# An antibody Fv against an Actinomycetes carrier domain-containing protein

The target was a carrier domain-containing protein from Actinomycetes: MSGIPDHRDEVLQQLTEYIRREIIREADAGGAVELTPDSPLLEWGILNSLNTVRLLAFLRDEWSAVVPPVHITGRHFRDLNSITDLVLSLPRS

The starting Fv, numbered sequentially along each chain: VH: QVQLQESGGDLVKPGGSLRLSCAASGFTFDDDFMNWVRQAPGKGLEWLSSISSDSLLINYADSVKGRFTISRDNAKNSLYLQMNSLRAEDTAVYYCAREDPDVSFYGAMAYWGQGTLVTVSS VL: QSALTQPPSASGSPGQSVTISCTGTSSDFGRFNYVSWYQQHPGKAPKLMIYEVSKRPSGVPDRFSGSKSGNTASLTVSGLQAEDEADYFCSSLTSNLEWVFGGGTKLTVL

Modelled complex:
């Protein structure tokens, strides 16, 4: 049971790795998608209603970070920077 | 200032379909979490379904899963509930309700419409 | 799948205090601070009275207060007034991000 990492760059890095591995599934796609912290995940179809549930479960299970549903918005989930900022805004412990 | 208005309630026969609408005004319809809640005559409140601002999270109560579909059109400031395979026990006043993160960080239904009556009988 | 249990009725005289209980059966209810209370007058939409266990929205008088201990939340209405006569519903958010409501309590002002 670990909490949210203290540093923004670590949170961003781990979220990026999760997105590449579990959502995009780069190994299954035969190559890397060019992904930056500002890449528009919703507009590109990388995040959608089907796989956002999996991301929420990752946050809960790995970081004990429960995102209140009222914060599950397009603005917060638009890109990796926005998701990182949301995670850092959640109460610790 | 925040206003929600349901419409589309009607008398319908069992097995029929109905689409409810909820028109929203007085706030930005893209930063909220919307809910449908019903109340059978003389009974309590029953949560039915929720939808996040960009439809990233959609939940249903077991009682309506597979029969009801929630959706929203943010450009029209509208929330919808498509109700199929209606049963007598679906007879109720149907409310839309809005959660506002500025009111409650963890969510609470801070704003409610006045409700629309759905009657399912032969 | 958790149910929230409320007494079906409560009563008090003007100026008294009345406490309405709401008991959950899931660990989410006891662990998370998502308890809300709604007041509903006949023929009207519900109104949010308490959120996050004990907080009041703007415009709700401070004679309405909330608390929680273990799996039981409580709404206390002090200085009871005639307009407090209404149905009161508790609500909680489950870990599956679903709302549940209690069965409601009819508060009568004698």
């Amino acid at each position: 049971m670990s909490g949210i990492p203290d540093h923004r760059d670590e949170v961003l890095q781990q979220l990026t790795e999760y997105i590449r591995r579990e959502i995009i599934r780069e190994a299954d796609a035969g190559g890397a998608v060019e992904l930056t912290p500002d890449s528009p995940l919703l507009e590109w179809g990388i995040l959608n209603s089907l796989n956002t549930v999996r991301l929420l479960a990752f946050l809960r299970d790995e970081w004990s970070a429960v995102v209140p549903p009222v914060h599950i918005t397009g603005r917060h989930f638009r890109d990796l920077n926005s998701i990182t900022d949301l995670v850092l805004s959640l109460p610790r412990s | 200032q925040v206003q929600l208005q349901e419409s589309g309630g009607d008398l319908v026969k069992p097995g029929g379909s109905l689409r409810l609408s909820c028109a929203a005004s007085g706030f930005t319809f893209d930063d909220d979490f919307m809910n449908w809640v019903r109340q059978a005559p003389g009974k309590g409140l029953e949560w039915l379904s929720s939808i996040s601002s960009d439809s990233l999270l959609i939940n249903y109560a077991d009682s309506v899963k597979g029969r009801f579909t929630i959706s929203r059109d943010n450009a029209k400031n509208s929330l919808y509930l498509q109700m199929n395979s209606l049963r007598a026990e679906d007879t109720a006043v149907y409310y839309c309700a809005r959660e506002d993160p500025d009111v409650s960080f963890y969510g609470a239904m801070a704003y409610w419409g006045q409700g629309t009556l759905v009657t399912v009988s032969s | 799948q958790s149910a929230l249990t409320q007494p079906p009725s409560a009563s008090g005289s003007p100026g008294q205090s009345v406490t309405i209980s709401c008991t959950g059966t899931s660990s989410d209810f006891g662990r998370f601070n998502y308890v809300s209370w709604y007041q509903q007058h006949p023929g009207k939409a519900p109104k949010l009275m308490i959120y996050e266990v004990s907080k009041r929205p703007s415009g709700v008088p401070d004679r309405f207060s909330g608390s929680k201990s273990g799996n039981t939340a409580s709404l206390t209405v002090s200085g009871l007034q005639a307009e407090d006569e209404a149905d009161y519903f508790c609500s909680s958010l489950t870990s599956n991000l679903e709302w549940v409501f209690g069965g409601g309590t009819k508060l009568t002002v004698l």

Every structure and outcome here came from a computer prediction, and none was measured in a lab.

## CDR-H2 and its neighboring loops

The first candidate changed VH leucine 56 to valine. The leucine had rested against the target's Leu42, Asn48 and Phe77. Valine was predicted to bind far worse, and no reliable complex emerged. Its shorter side chain probably could not span that patch.

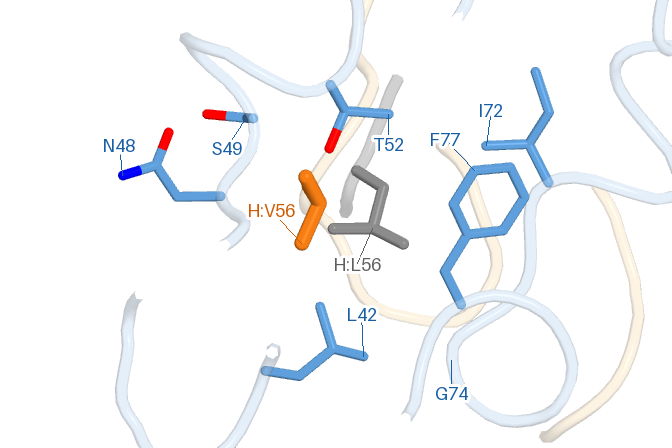
VH leucine 56 to valine, overlaid on the earlier pose near target Leu42, Asn48 and Phe77, with the old side chain gray, the new one orange and the target blue. Dashes in these pictures mark polar contacts in a single prediction; some don't hold up in repeat predictions, and the text doesn't count them.

Next door, VH leucine 57 to lysine replaced a residue touching target Pro69 and Ile72. This candidate came out far behind in the prediction, with no dependable placement. Burying a charge against those nonpolar residues was probably costly.

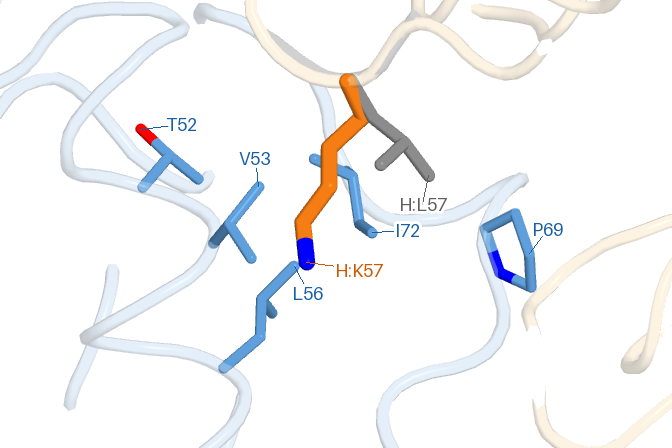
VH leucine 57 to lysine, overlaid on the earlier pose near target Pro69 and Ile72.

The third candidate combined VH aspartate 31 to glutamate, VH aspartate 54 to leucine, VL phenylalanine 32 to tyrosine and VL serine 95 to aspartate. On the target, VH Asp31 had grazed Thr73 and Arg75, VH Asp54 had hydrogen-bonded to the Gly74 backbone, and VL Phe32 had touched Val66; VL Ser95 had no consistent partner.

The set was predicted to boost binding and became the best design so far. VL Tyr32 hydrogen-bonded to the target's Val66 backbone and reached Pro91, and VL Asp95 also met Val66. The new VH residues only skimmed the target. The VL gains may have outweighed the lost Gly74 bond, though no mutation was tested alone.

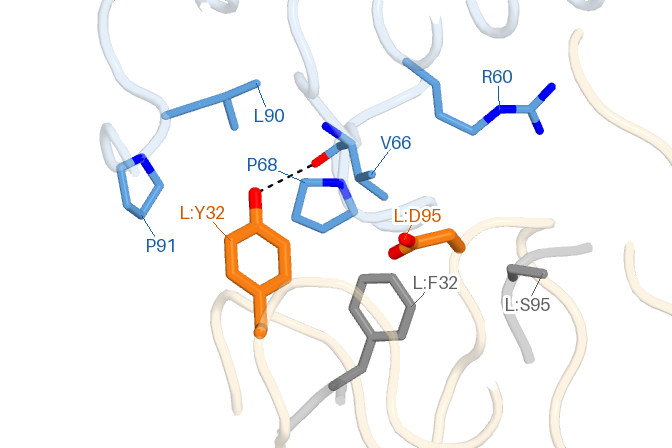
VL phenylalanine 32 to tyrosine and serine 95 to aspartate, near target Arg60, Val66 and Pro91.

Then came VH glutamate 31 to tryptophan, phenylalanine 33 to valine and serine 55 to histidine, with VL leucine 97 to isoleucine. VH Glu31 and Ser55 had brushed target Thr73 and Ser49, respectively. VH Phe33 and VL Leu97 had both touched target Pro69, the former also Val70. The result was a far poorer predicted binder with no convincing pose, leaving the cause unresolved.

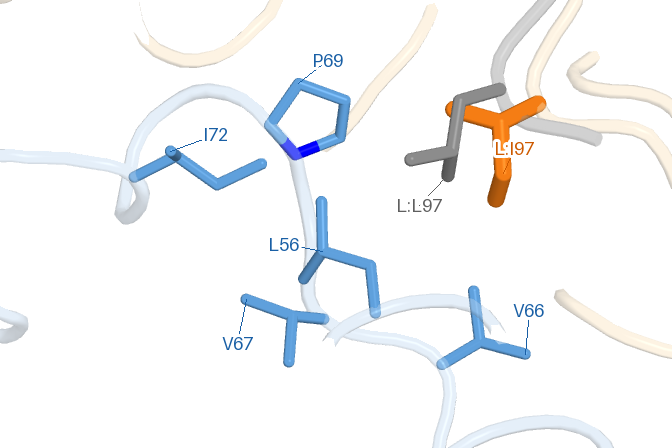
VL leucine 97 to isoleucine, overlaid on the earlier pose near target Val66 and Pro69.

Another candidate joined VH serine 52 to tryptophan and serine 55 to tyrosine with VL asparagine 96 to tryptophan. The serines had lain against target Ile72 and just by Ser49, respectively, while the asparagine hydrogen-bonded to target Arg60. It was predicted to bind much worse and found no settled position. Crowding by the large rings or loss of the hydrogen bond could have been responsible.

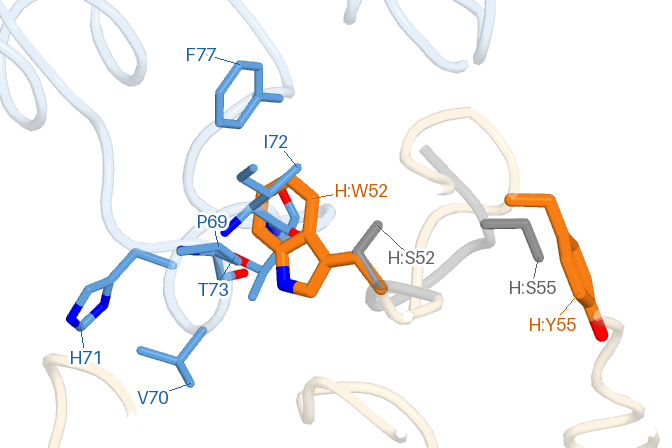
VH serine 52 to tryptophan and serine 55 to tyrosine, overlaid on the earlier pose near target Ile72 and Thr73.

## The VH loops around the target's Pro68 to Ile72

In CDR-H3, VH glutamate 99 to aspartate shortened a side chain touching target Val70. It came out ahead in the prediction and was kept. The Val70 contact remained, while VH Leu56 regained target Asn48 and VH Phe105 reached target Leu90. A shorter acid may have let the loops seat more comfortably.

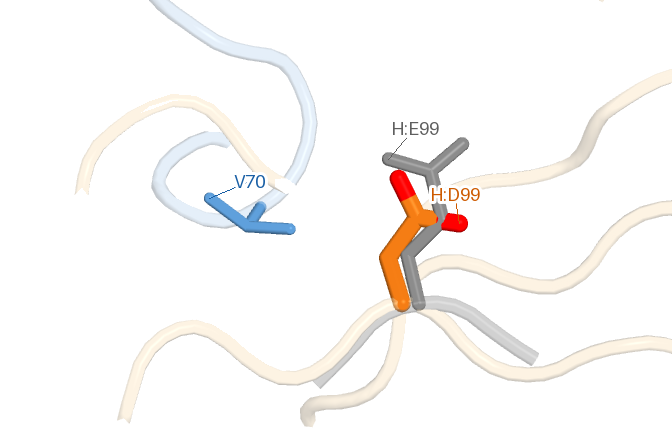
VH glutamate 99 to aspartate, beside target Val70.

VH tyrosine 106 to methionine replaced a ring lying against target Pro68 and Pro91. The mutation was predicted to diminish binding sharply, and the complex became uncertain. Aromatic faces stack well on prolines, which a flexible methionine probably could not match.

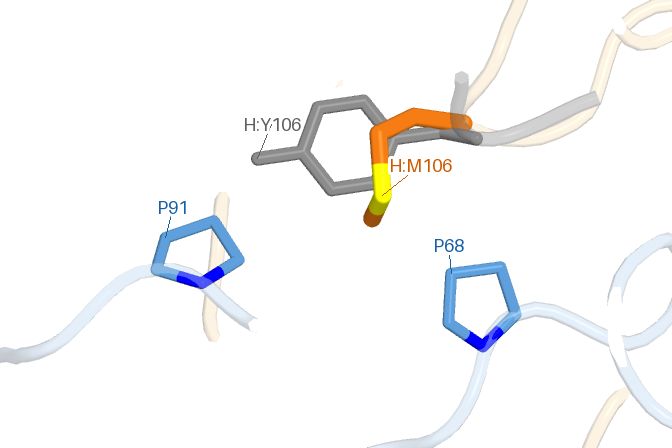
VH tyrosine 106 to methionine, overlaid on the earlier pose near target Pro68 and Pro91.

VH leucine 56 to phenylalanine enlarged a residue then touching target Leu42, Asn48 and Ile72. This was a much poorer predicted binder. The ring kept Leu42 and Asn48 but traded Ile72 for Ser49 and Thr52. VH Glu31 gained a salt bridge to target Arg75, while VL Asp95 lost target Val66. Together with the valine result, this suggested a site fitted to leucine's size and shape.

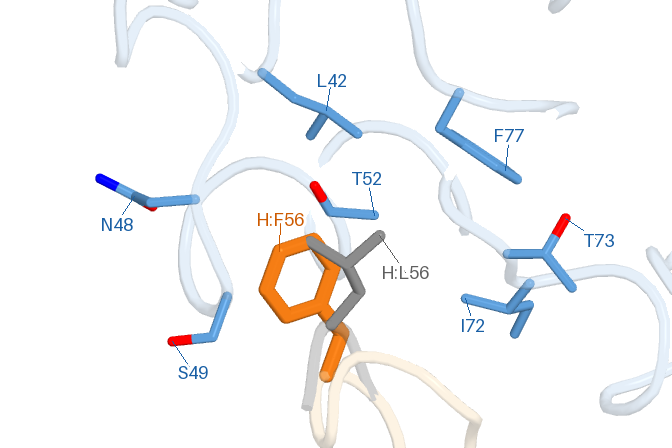
VH leucine 56 to phenylalanine, near target Leu42, Asn48, Ser49, Thr52 and Ile72.

VH aspartate 99 to asparagine removed the charge from a residue beside target Val70. The candidate fell far behind in the prediction and could not be placed reliably. Since both acids had supported a complex, the charge seemed to matter, though contact with a valine did not explain why.

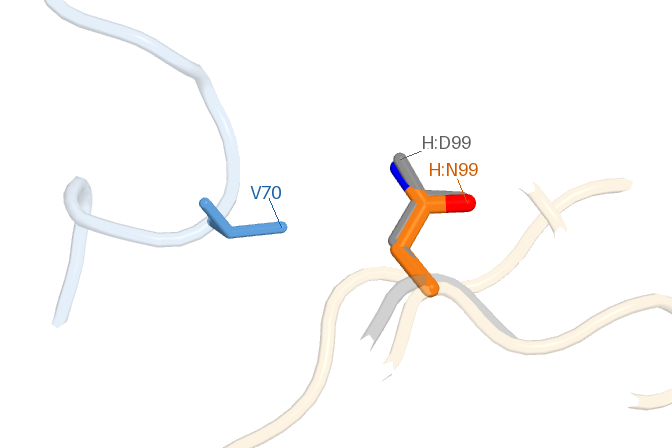
VH aspartate 99 to asparagine, overlaid on the earlier pose beside target Val70.

In CDR-H1, VH phenylalanine 33 to alanine removed a ring touching target Pro69 and Val70. Alanine was predicted to bind better and joined the best design so far. It still reached both residues, although VH Leu56 lost target Asn48 and VL Leu93 lost target Pro69. The ring may have been bulkier than this spot needed.

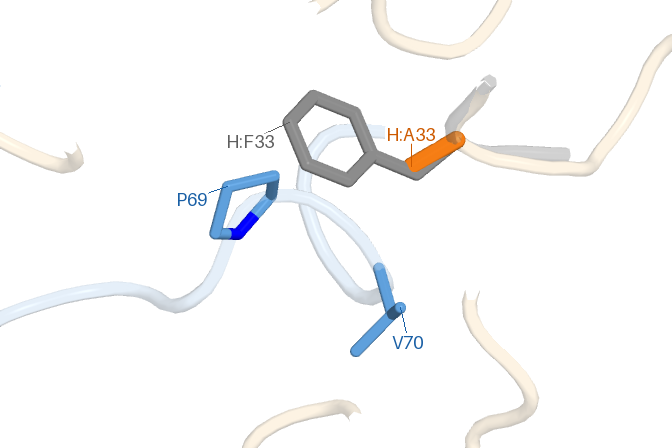
VH phenylalanine 33 to alanine, beside target Pro69 and Val70.

## CDR-H2, CDR-L1 and the flanks of the site

The next candidate made VH leucine 57 to tyrosine, VL arginine 31 to leucine and VL asparagine 33 to glycine. VH Leu57 had touched target Pro69 and Ile72. VL Arg31 had met target Ser64 and Val66, hydrogen-bonding to the Ser64 backbone, while VL Asn33 had no lasting contact.

This was a better predicted binder, and all three mutations were carried forward. VH Tyr57 kept target Ile72 and reached the helix bearing target Val53 and Leu56. VL Leu31 kept its neighbors without the hydrogen bond, VL Gly33 stayed clear, and VL Leu93 gained target Pro68. The tyrosine's hydrophobic contacts were a plausible but unisolated cause.

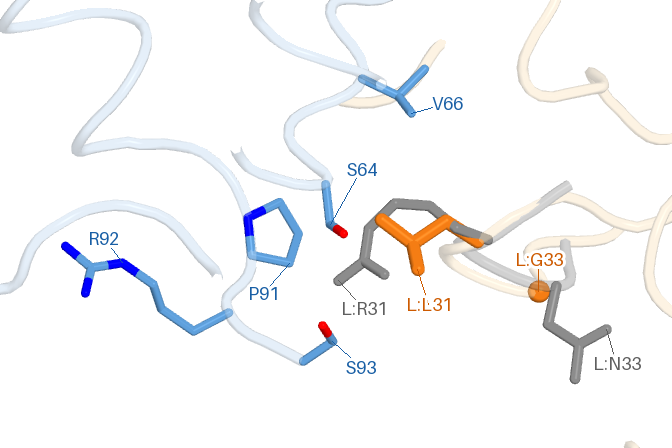
VL arginine 31 to leucine and asparagine 33 to glycine, near target Ser64 and Val66.

VH serine 53 to histidine and leucine 56 to valine were then paired with VL aspartate 95 to serine. On the target, VH Ser53 had touched Thr73, VH Leu56 had touched Leu42, and VL Asp95 had met Arg60 and Val66. The combination was predicted to bind far worse. Histidine kept Thr73, valine left Leu42 for Thr52 and Ile72, and serine only grazed its partners. VH Tyr57 also lost target Val53. Valine's earlier showing made it a suspect, but blame could be shared.

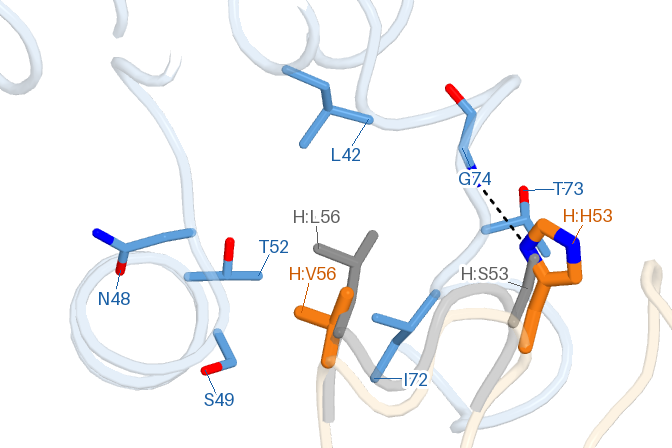
VH leucine 56 to valine and serine 53 to histidine, near target Leu42, Thr52, Ile72 and Thr73.

## CDR-H3 and the target's His71 and C-terminus

One candidate combined VH proline 101 to isoleucine and phenylalanine 105 to glutamate with VL leucine 31 to aspartate and tyrosine 32 to phenylalanine. VH Pro101 had touched target Val70, and VH Phe105 target His71 and Leu90. VL Leu31 had covered target Ser64 and Val66, and VL Tyr32 target Val66 and Pro91.

It came out far behind in the prediction. VH Ile101 added target His71, while VH Glu105 kept only a backbone hydrogen bond to it. VL Asp31 lost target Val66, and VL Phe32 gained target Pro68 but lacked the hydroxyl to bond with Val66's backbone. A looser hold on Val66 was one possible cause.

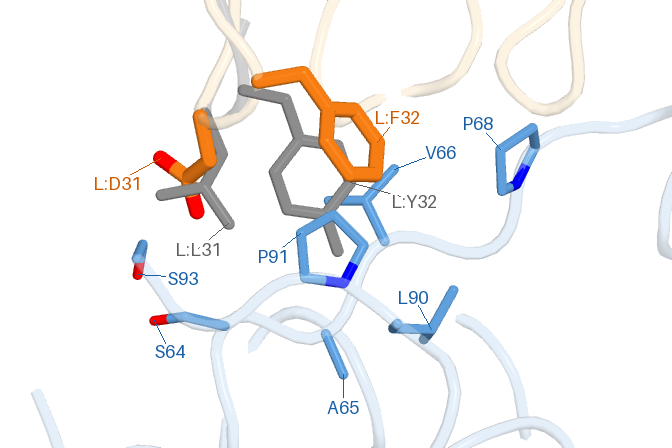
VL tyrosine 32 to phenylalanine and leucine 31 to aspartate, near target Ser64, Val66 and Pro91.

VH phenylalanine 105 to glutamate was then made alone, removing the ring from target His71 and Leu90. Predicted binding was about the same, and the phenylalanine stayed. The backbone bond to His71 survived, VH Ser53 gained a backbone bond to target Ile72, and VH Ala33 lost target Val70. The ring appeared dispensable, pointing to the other mutations for the previous drop.

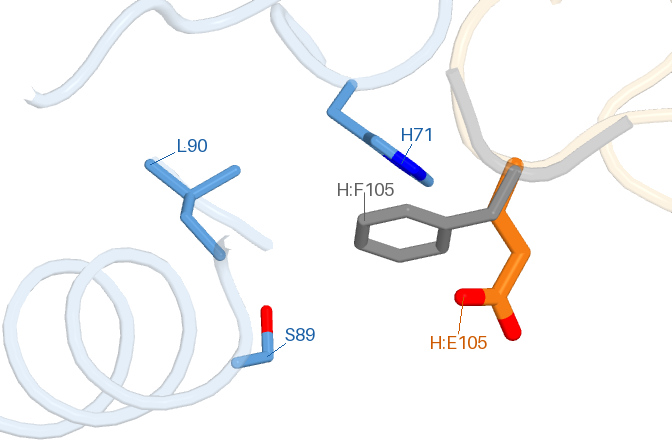
VH phenylalanine 105 to glutamate, near target His71, Ser89 and Leu90.

VH aspartate 102 to glutamate lengthened a residue with no regular target contact. It came out roughly level in the prediction and was not kept. The glutamate made no lasting contact either, which probably explained the indifference.

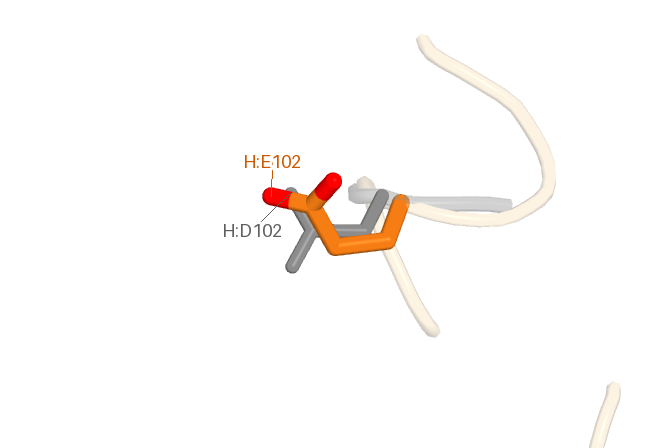
VH aspartate 102 to glutamate, with no target residue close enough to draw.

## CDR-H2, CDR-H3 and CDR-L3 around the target's Pro69

VH serine 52 to tyrosine replaced a small residue that touched target Ile72 and hydrogen-bonded to its backbone. It was predicted to diminish binding greatly. The ring met target Pro69 and Ile72, but the bond vanished, VH Ala33 lost target Val70 and VH Leu56 lost target Leu42. The position seemed to suit a small hydrogen-bonding side chain.

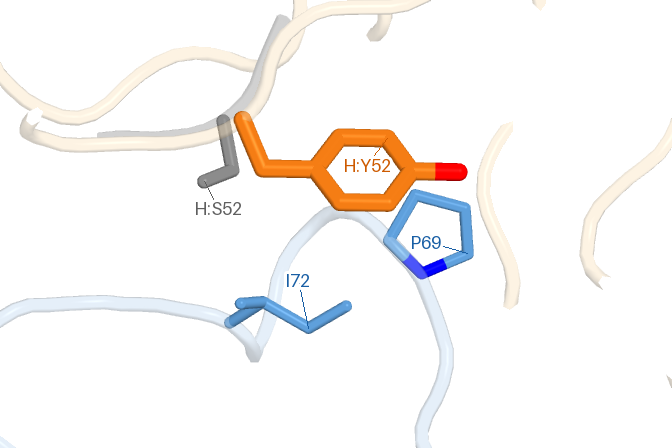
VH serine 52 to tyrosine, beside target Pro69 and Ile72.

VL leucine 97 to phenylalanine altered another contact with target Pro69. The prediction put it far behind. The ring lay against target Leu56 and Val66 instead, suggesting that it could not fit where leucine had.

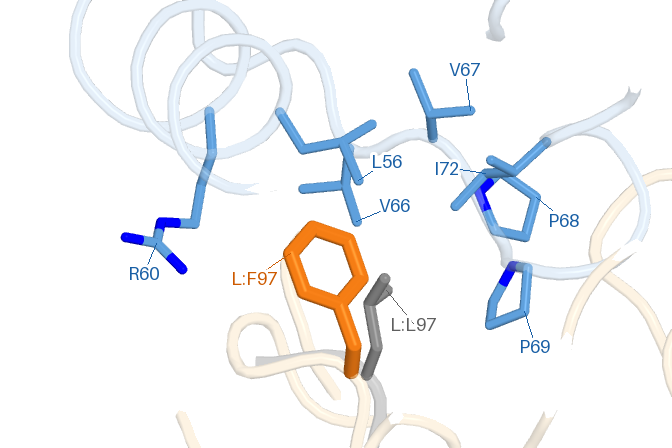
VL leucine 97 to phenylalanine, near target Leu56, Val66 and Pro69.

VH phenylalanine 105 to threonine and tyrosine 106 to methionine came with VL leucine 97 to tryptophan. On the target, VH Phe105 had held His71 and Leu90, VH Tyr106 had touched Pro91, and VL Leu97 had touched Pro69. This candidate was predicted to bind much worse, and its pose shifted. Threonine hydrogen-bonded to target Ser89, methionine met Pro68 and Leu90, and tryptophan spread across Val66, Pro68 and Pro69. The bonds to the target's His71 and Ile72 were lost. Earlier results cast suspicion on both the methionine and the bulky tryptophan.

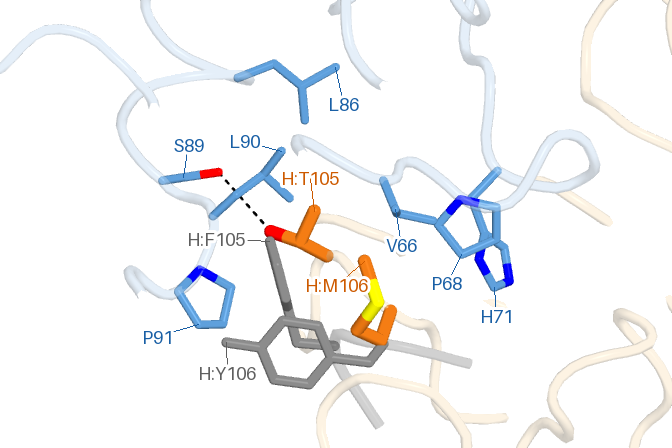
VH phenylalanine 105 to threonine and tyrosine 106 to methionine, near target His71, Ser89, Leu90 and Pro91.

## What the target wants from a binder

The best design overall carried VH Glu31, Ala33, Leu54, Tyr57 and Asp99 with VL Leu31, Tyr32, Gly33 and Asp95. It had a confidently modelled interface and was predicted to bind far better than the start.

Its sequence was: VH: QVQLQESGGDLVKPGGSLRLSCAASGFTFDEDAMNWVRQAPGKGLEWLSSISSLSLYINYADSVKGRFTISRDNAKNSLYLQMNSLRAEDTAVYYCARDDPDVSFYGAMAYWGQGTLVTVSS VL: QSALTQPPSASGSPGQSVTISCTGTSSDFGLYGYVSWYQQHPGKAPKLMIYEVSKRPSGVPDRFSGSKSGNTASLTVSGLQAEDEADYFCSSLTDNLEWVFGGGTKLTVL

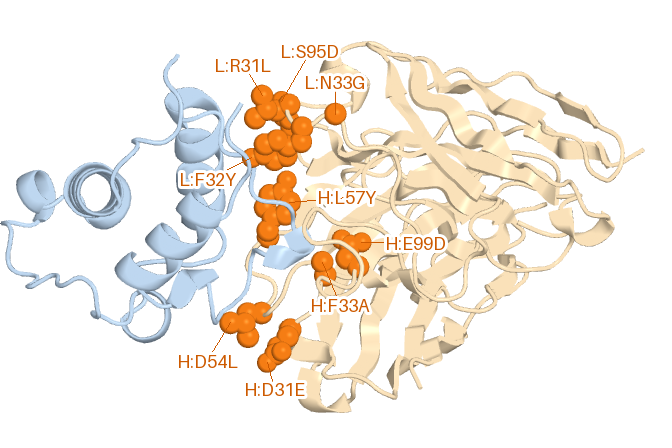
The final complex, with the target pale blue, the binder pale orange and side chains that differ from the start as orange spheres.

The predictions favored a close fit along the target's Val66 to Ile72 stretch. Around Pro69 and Val70, that meant a small VH Ala33, a short acidic VH Asp99 and an aliphatic VL Leu97. They also favored a small VH Ser52 bonding to the target's Ile72 backbone, leucine at VH 56 against target Leu42, and an aromatic VH Tyr106 against target Pro91.

Supported only in combination were VH Tyr57 on the target's Val53 helix, and VL Leu31, Tyr32 and Asp95 around target Val66. VH 102 and 105 both tolerated glutamate.

The predictions argued against large rings at VH 52, VH 56 and VL 97, valine at VH 56, lysine at VH 57, a neutral amide at VH 99 and methionine at VH 106. Added bulk often made new contacts while displacing ones that seemed to matter more.